User: The target is a DUF861 domain-containing protein from Subtercola.

Target sequence: MTPMNEEFDRVRDTNTADAPWEPIDEVDVVGGHPSTRTLLLFESAGPVEAGIWEMSEGAARDVEVDEVCLILAGRASLAINDHPPVEIAAGSFVTLRAGDRTVWTVHQSLRKLYIVTTL

Starting binder: SEEEVERLKKKIEQIESNLEYLASLKKKREEEKKKADEDDKEGYQFAIDIIDYMKEKLKEKLEKKKEQLKKAQ

Predicted structure:
Amino acid sequence: MTPMNEEFDRVRDTNTADAPWEPIDEVDVVGGHPSTRTLLLFESAGPVEAGIWEMSEGAARDVEVDEVCLILAGRASLAINDHPPVEIAAGSFVTLRAGDRTVWTVHQSLRKLYIVTTL
Amino acid sequence: SEEEVERLKKKIEQIESNLEYLASLKKKREEEKKKADEDDKEGYQFAIDIIDYMKEKLKEKLEKKKEQLKKAQ
């Protein structure tokens, strides 16, 4: 027997227009005036979540959690720990580990689909 | 060139490792779905569907890299 709500939950809107842009804390800004916004698509009682994350033009540092993400739109460079920056754009797949120190330098507003992957 | 071949091989290995990681993540989400309350199972299934989408995109990229490697050799 099919669950009563299955059809209603099979299509999810990824439009972030209603999610507020939040300025990145100045202590984390490396350049410009970037902001972020997040639309949660799934969150369990534990650490598991999936969603859409966006960052506007600018550069900021972060300390990451275990995550996989697929870049959907935009252009940026990403530096992880002491490695040289790598250019990312739509179609880039990124794996992040808890504790990774990152610098995101966004050239065109970046949009990613992510899943927190704590294993 | 040898440099291009080595770069492609390294990228292929990374993609293959990422596919294995996504497979393990999918397995964990499947186990969580089995244990979840009925009302929560659809959310876990949504996460599983996202993982499957990411796997398909990585498989497409993998095939392109393998073809590039074949031409560079």

Expert: Every structure and outcome here is a computed prediction, untested by experiment.

User: Step 1 is D39K/Y53E in the binder's second helix. The starting design has no reliable placement, so neither residue has known partners. What is the net effect on binding?

Expert: A predicted net loss. The variant is also unplaced, so contacts offer no explanation.

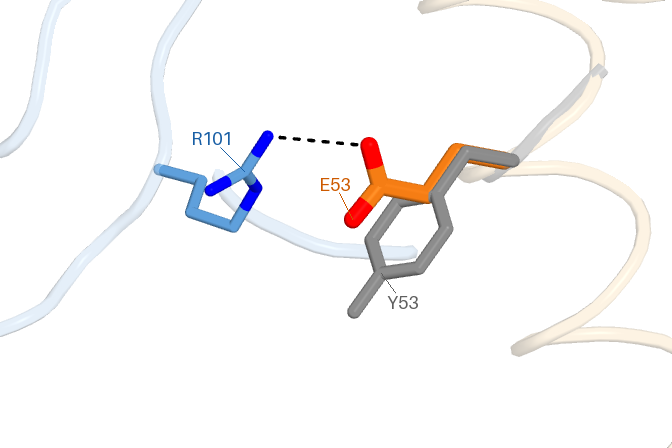
Y53E near target R101 in an overlay, with old side chains gray, new ones orange and target residues blue throughout. In every panel, a dashed line is a polar contact in that particular model; only those that persist from model to model count as bonds in the text.

User: Is N18Y/E42L, with one substitution in each helix, a stronger binder?

Expert: No, it is predicted to be weaker, and its position remains uncertain.

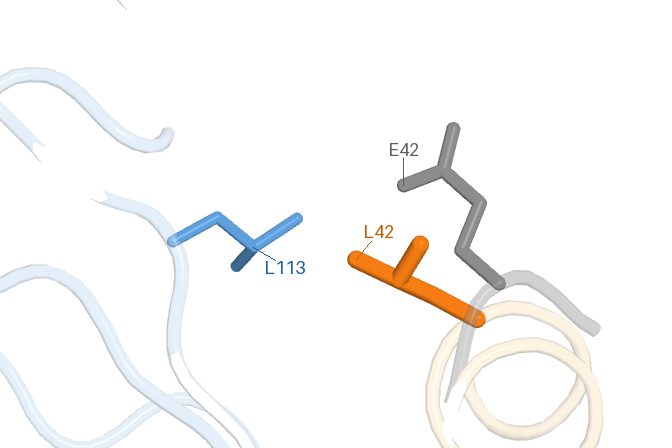
E42L in an overlay with target L113.

User: Is binding worse or better with E42R/F46M, both in the second helix?

Expert: Worse, in the prediction, again with no dependable interface to interpret.

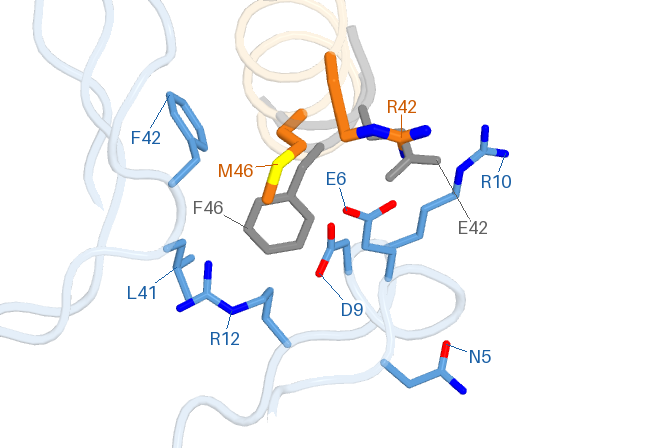
E42R/F46M with target R10, R12, L41 and F42.

User: What does Y53E alone do to the strength of the complex?

Expert: It is predicted to weaken it. Trading this ring for an acid is unfavorable even without D39K, though no contacts show why.

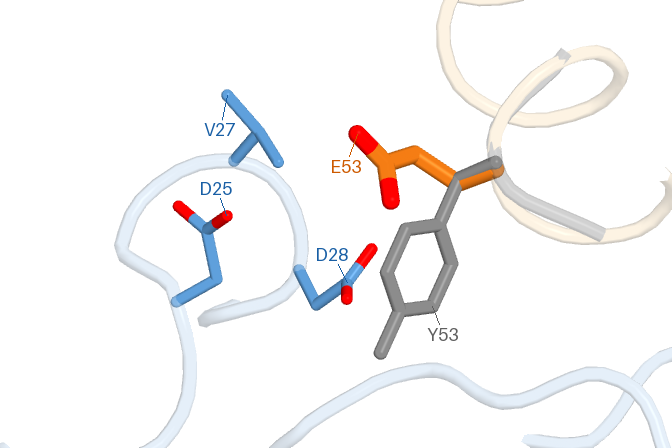
Y53E in an overlay with target D25, V27 and D28.

User: What is the net effect of E42Q/I50N, which puts two amides in the second helix?

Expert: A computed loss, and the binder still finds no definite site.

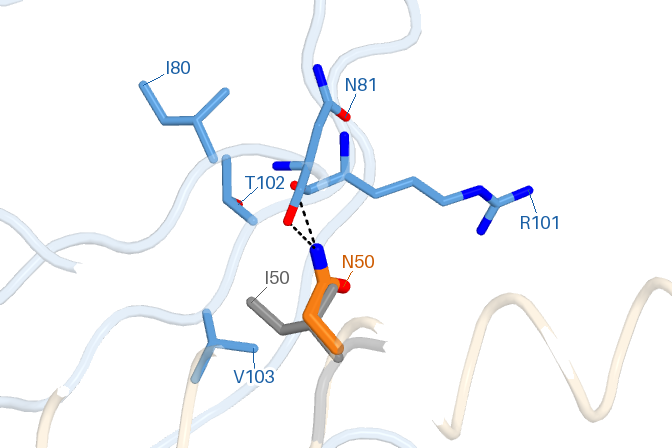
I50N in an overlay with target I80, N81 and R101.

User: Does Y21F/I50F/K57R, spanning both helices, bind more strongly?

Expert: No, it is predicted to be weaker and remains unplaced. The starting design is still the current lead.

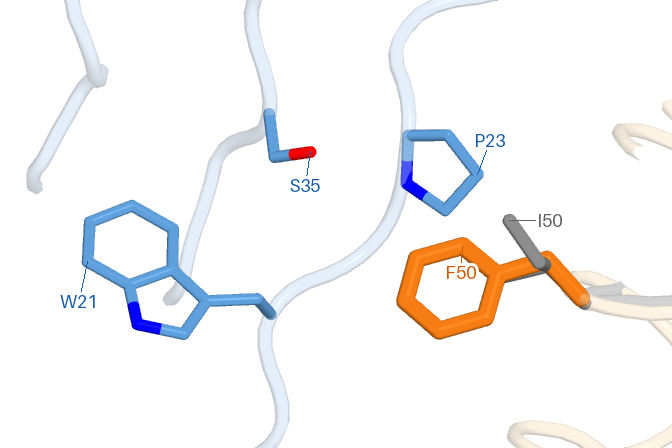
I50F in an overlay with target W21, P23 and S35.

User: Step 7, E32K/K71E, reverses a charge in each helix. Is binding worse or better?

Expert: Better, as predicted, and this becomes the current lead. The binder now has a definable position, yet neither new residue touches the target consistently, so their contacts don't explain the gain.

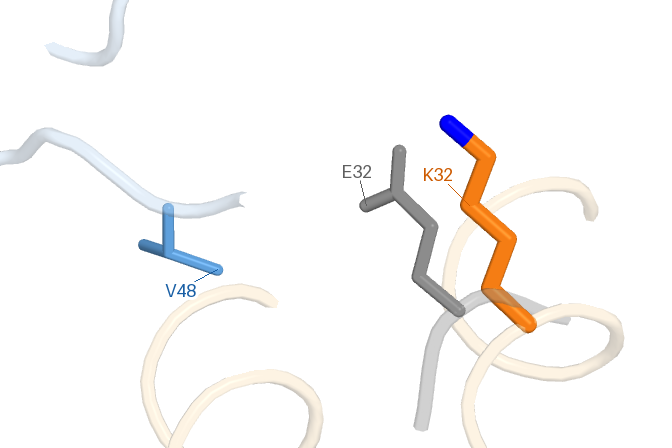
E32K with target V48.

User: Next is G43Q/F46W/I51L. Binder G43 grazes target F42 and V48, F46 rests against target R12, L41, F42 and A50, and I51 brushes target I115. What happens to the complex?

Expert: It is predicted to strengthen greatly, and all three carry forward. Q43 lies against target F42, G46, P47 and V48, hydrogen bonding to the V48 backbone. W46 meets target R10 and F42, and L51 sits more fully on target I115. Glutamine may fill space that glycine left empty, but no substitution can be credited alone.

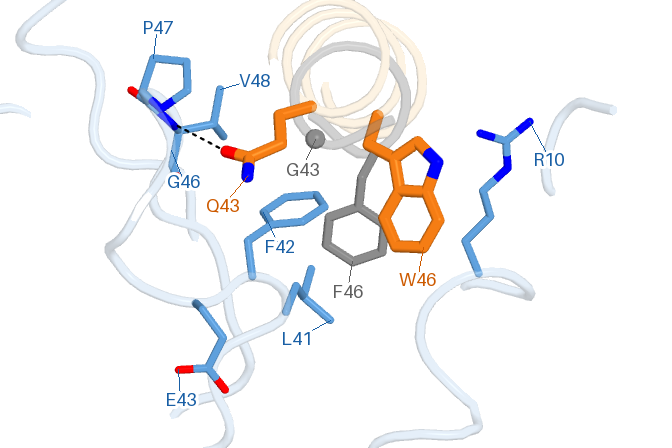
G43Q/F46W with target R10, F42, P47 and V48.

User: Binder K28 skims target L119, K32 now leans on it and hydrogen bonds to its backbone, and L58 touches target F93. What is the net effect of K28R/K32I/L58Y?

Expert: A large predicted loss, with no trustworthy placement left. Isoleucine's side chain cannot donate that hydrogen bond, and tyrosine may crowd target F93, but the causes can't be separated.

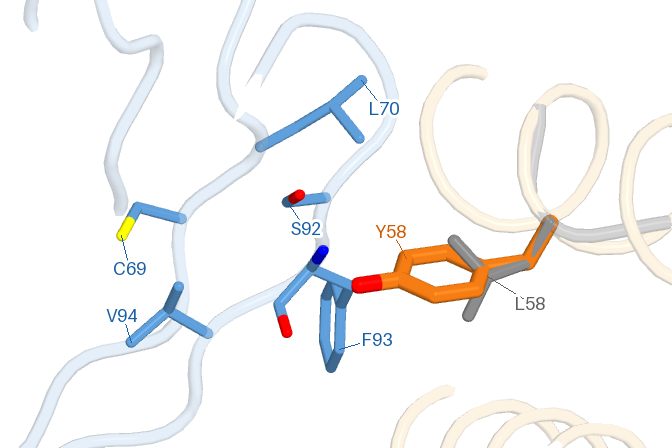
L58Y in an overlay with target L70, S92 and F93.

User: Binder D40 sits against target P47. Is D40E a stronger binder?

Expert: No, it is predicted to be much weaker. E40 makes no lasting contact, Q43 loses target P47 and V48, and K32 loses its hydrogen bond to target L119. One extra methylene seems enough to unsettle this end of the interface.

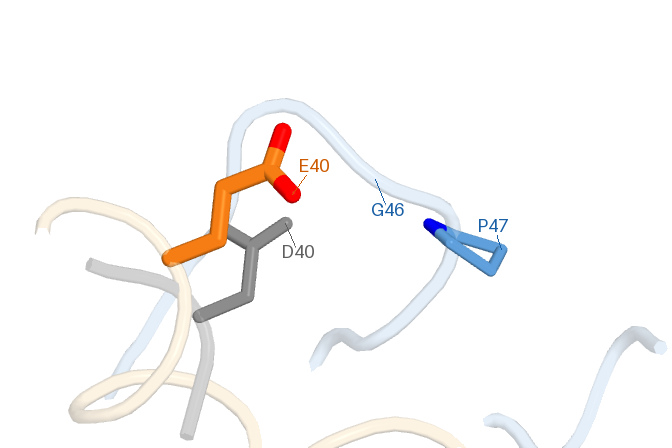
D40E with target G46 and P47.

User: Binder N18 contacts target F93, and Y53 lies across target L70 and L113. Is binding worse or better with N18Q/Y53W?

Expert: Far worse, in the prediction, and the placement becomes uncertain. Both side chains grow, so crowding is plausible at either site.

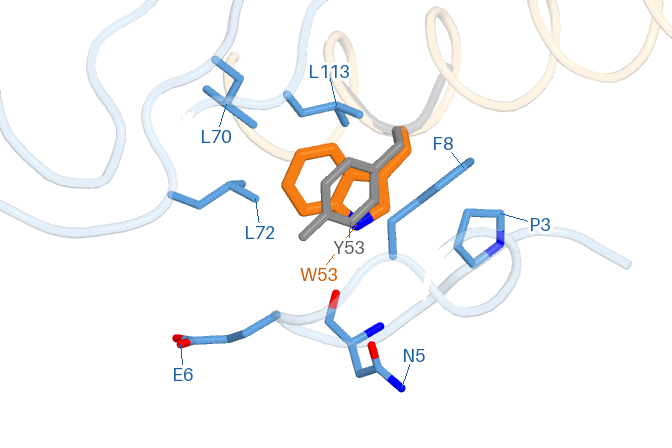
Y53W in an overlay with target L70, L72 and L113.

User: Binder M54 nestles among target V68, C69, L70, F93 and L113. What does M54I do to the complex?

Expert: It sharply weakens the modelled complex, leaving no reliable arrangement. Both residues are hydrophobic, so shape probably matters: flexible methionine can reach between these strand residues, while isoleucine is shorter and branches near the backbone.

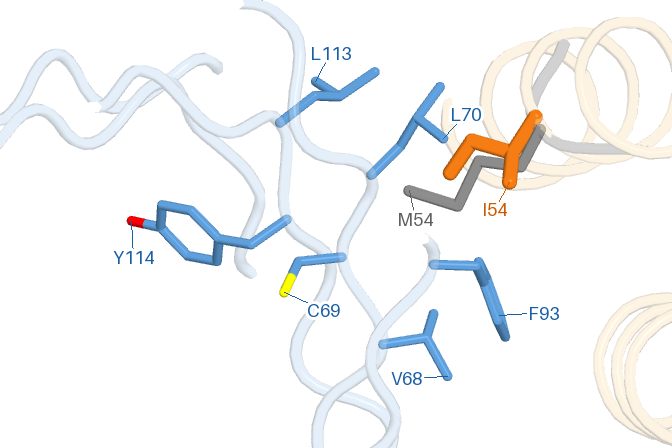
M54I in an overlay with target V68, L70, F93 and L113.

User: Binder W46 touches target R10 and F42. What is the net effect of W46M?

Expert: A predicted gain, giving a new current lead. M46 keeps only target F42, so a slimmer side chain may fit there more easily. Methionine also appeared here in step 3, which fared worse, but that was with E42R in an unplaced binder.

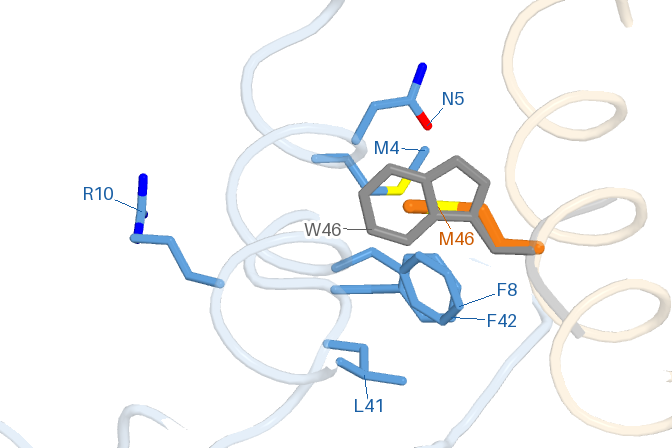
W46M with target R10, L41 and F42.

User: Step 14 revisits Y53E, with the tyrosine now covering target L70 and L113. Is the variant stronger?

Expert: No, it is predicted to be far weaker and loses its defined position. A carboxylate is probably a poor partner for two leucines. Every variant replacing Y53 has fared worse.

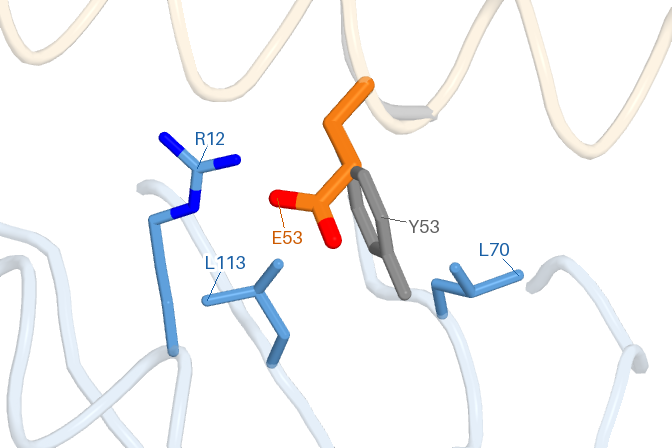
Y53E in an overlay with target R12, L70 and L113.

User: Binder K57 lies along target L70, and L58 meets target F93. Is binding worse or better with K57R/L58T?

Expert: Much worse, by the prediction, with no clear placement. Threonine offers F93 less nonpolar surface, and arginine may suit L70 less well than lysine. Neither position is tested alone.

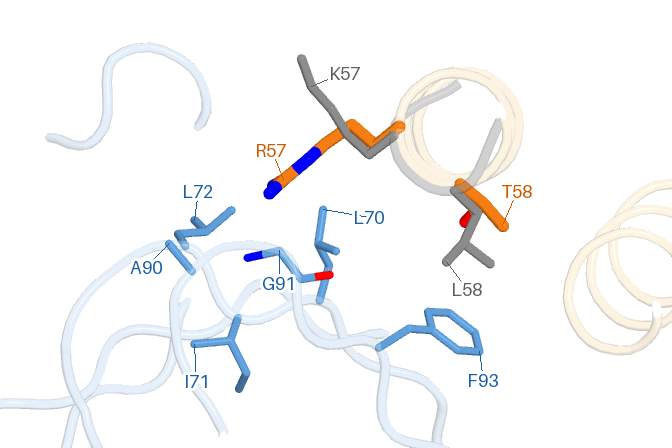
K57R/L58T in an overlay with target L70, G91 and F93.

User: Binder L25 touches target V68 and T117, while E42 has no consistent partner. What does L25P/E42L do to the complex?

Expert: It is predicted to weaken it severely, and the placement becomes unreliable. Proline likely distorts the first helix while removing a hydrophobic contact, though E42L may contribute.

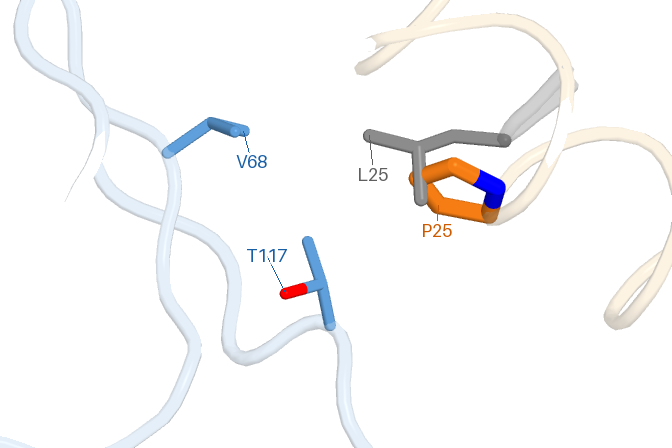
L25P with target V68 and T117.

User: Binder N18 touches target F93, and R29 just reaches target V116, T117 and T118. What is the net effect of N18D/R29L?

Expert: A predicted gain, and both join the current lead. D18 keeps target F93, while L29 settles against target V48 and L119. Binder L22, A47 and M54 pick up target V68, F42 and Y114, respectively, while L25, D40 and Q43 lose target V68, P47 and G46. Leucine plausibly suits its nonpolar neighbors better than arginine did, though D18 may also help.

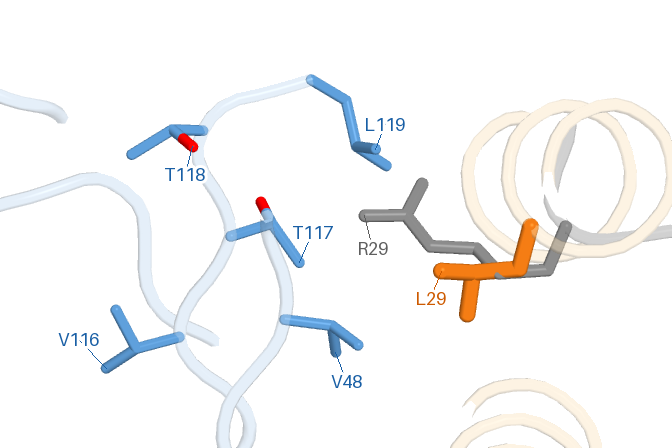
R29L with target V48, T117 and L119.

User: Binder D49 has no persistent target contact. Is D49E a stronger binder?

Expert: No, it is predicted to bind about as well, and is not kept. E49 grazes target M4, I50 also meets M4, and Q43 gains a hydrogen bond to target S44. These additions apparently count for little.

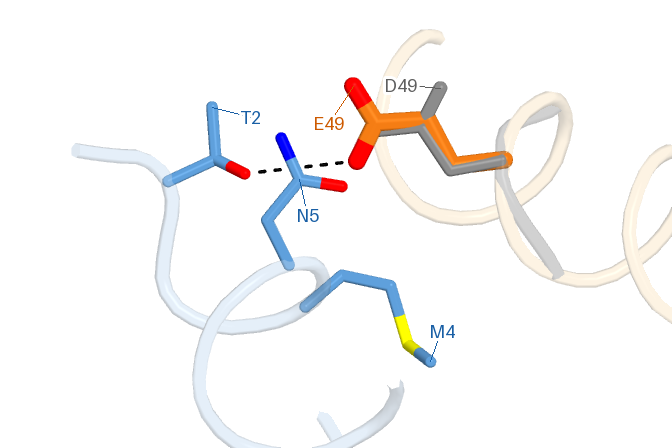
D49E with target T2, M4 and N5.

User: Which design is best overall?

Expert: The one from step 17, carrying N18D/R29L/E32K/G43Q/F46M/I51L/K71E. It has a confidently modelled interface and is predicted to bind far better than the start.

Final binder: SEEEVERLKKKIEQIESDLEYLASLKKKLEEKKKKADEDDKEQYQMAIDILDYMKEKLKEKLEKKKEQLKEAQ

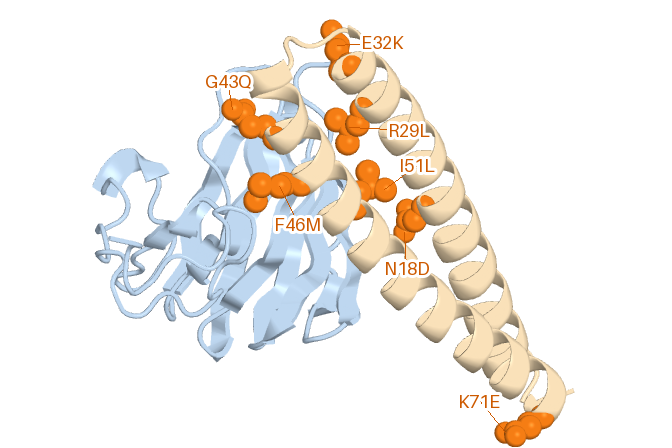
The whole final complex, with the target pale blue, the binder pale orange and side chains differing from the start as orange spheres.

User: What does this target want from a binder?

Expert: The predictions favor two helices covering a largely hydrophobic patch of strands. At its center, binder position 54 suits a long, flexible methionine reaching target V68, C69, F93 and L113 through I115. Around it, Y53 and the hydrocarbon stem of K57 cover target L70, I50 and L51 meet target I115, L22 and L58 flank target F93, and Y21 lies against target V68, T95 and R97. Binder D18 also touches target F93, and K61 hydrogen bonds to the target's G91 backbone.

Along the target's loops, the predictions favor methionine over tryptophan at binder position 46, beside target F42. Binder Q43 also meets F42 and hydrogen bonds to the target's E43 backbone, while Y44 covers target P47 and V48. Leucine at 29 and lysines at 28 and 32 surround target L119. Many of these residues are never varied alone, so their roles are inferred from contacts.

The predictions argue most clearly against isoleucine at binder position 54 and glutamate at 53 or 40. With less certainty, since they come in combinations, they also disfavor proline at 25, tryptophan at 53, arginine at 57, and tyrosine or threonine at 58.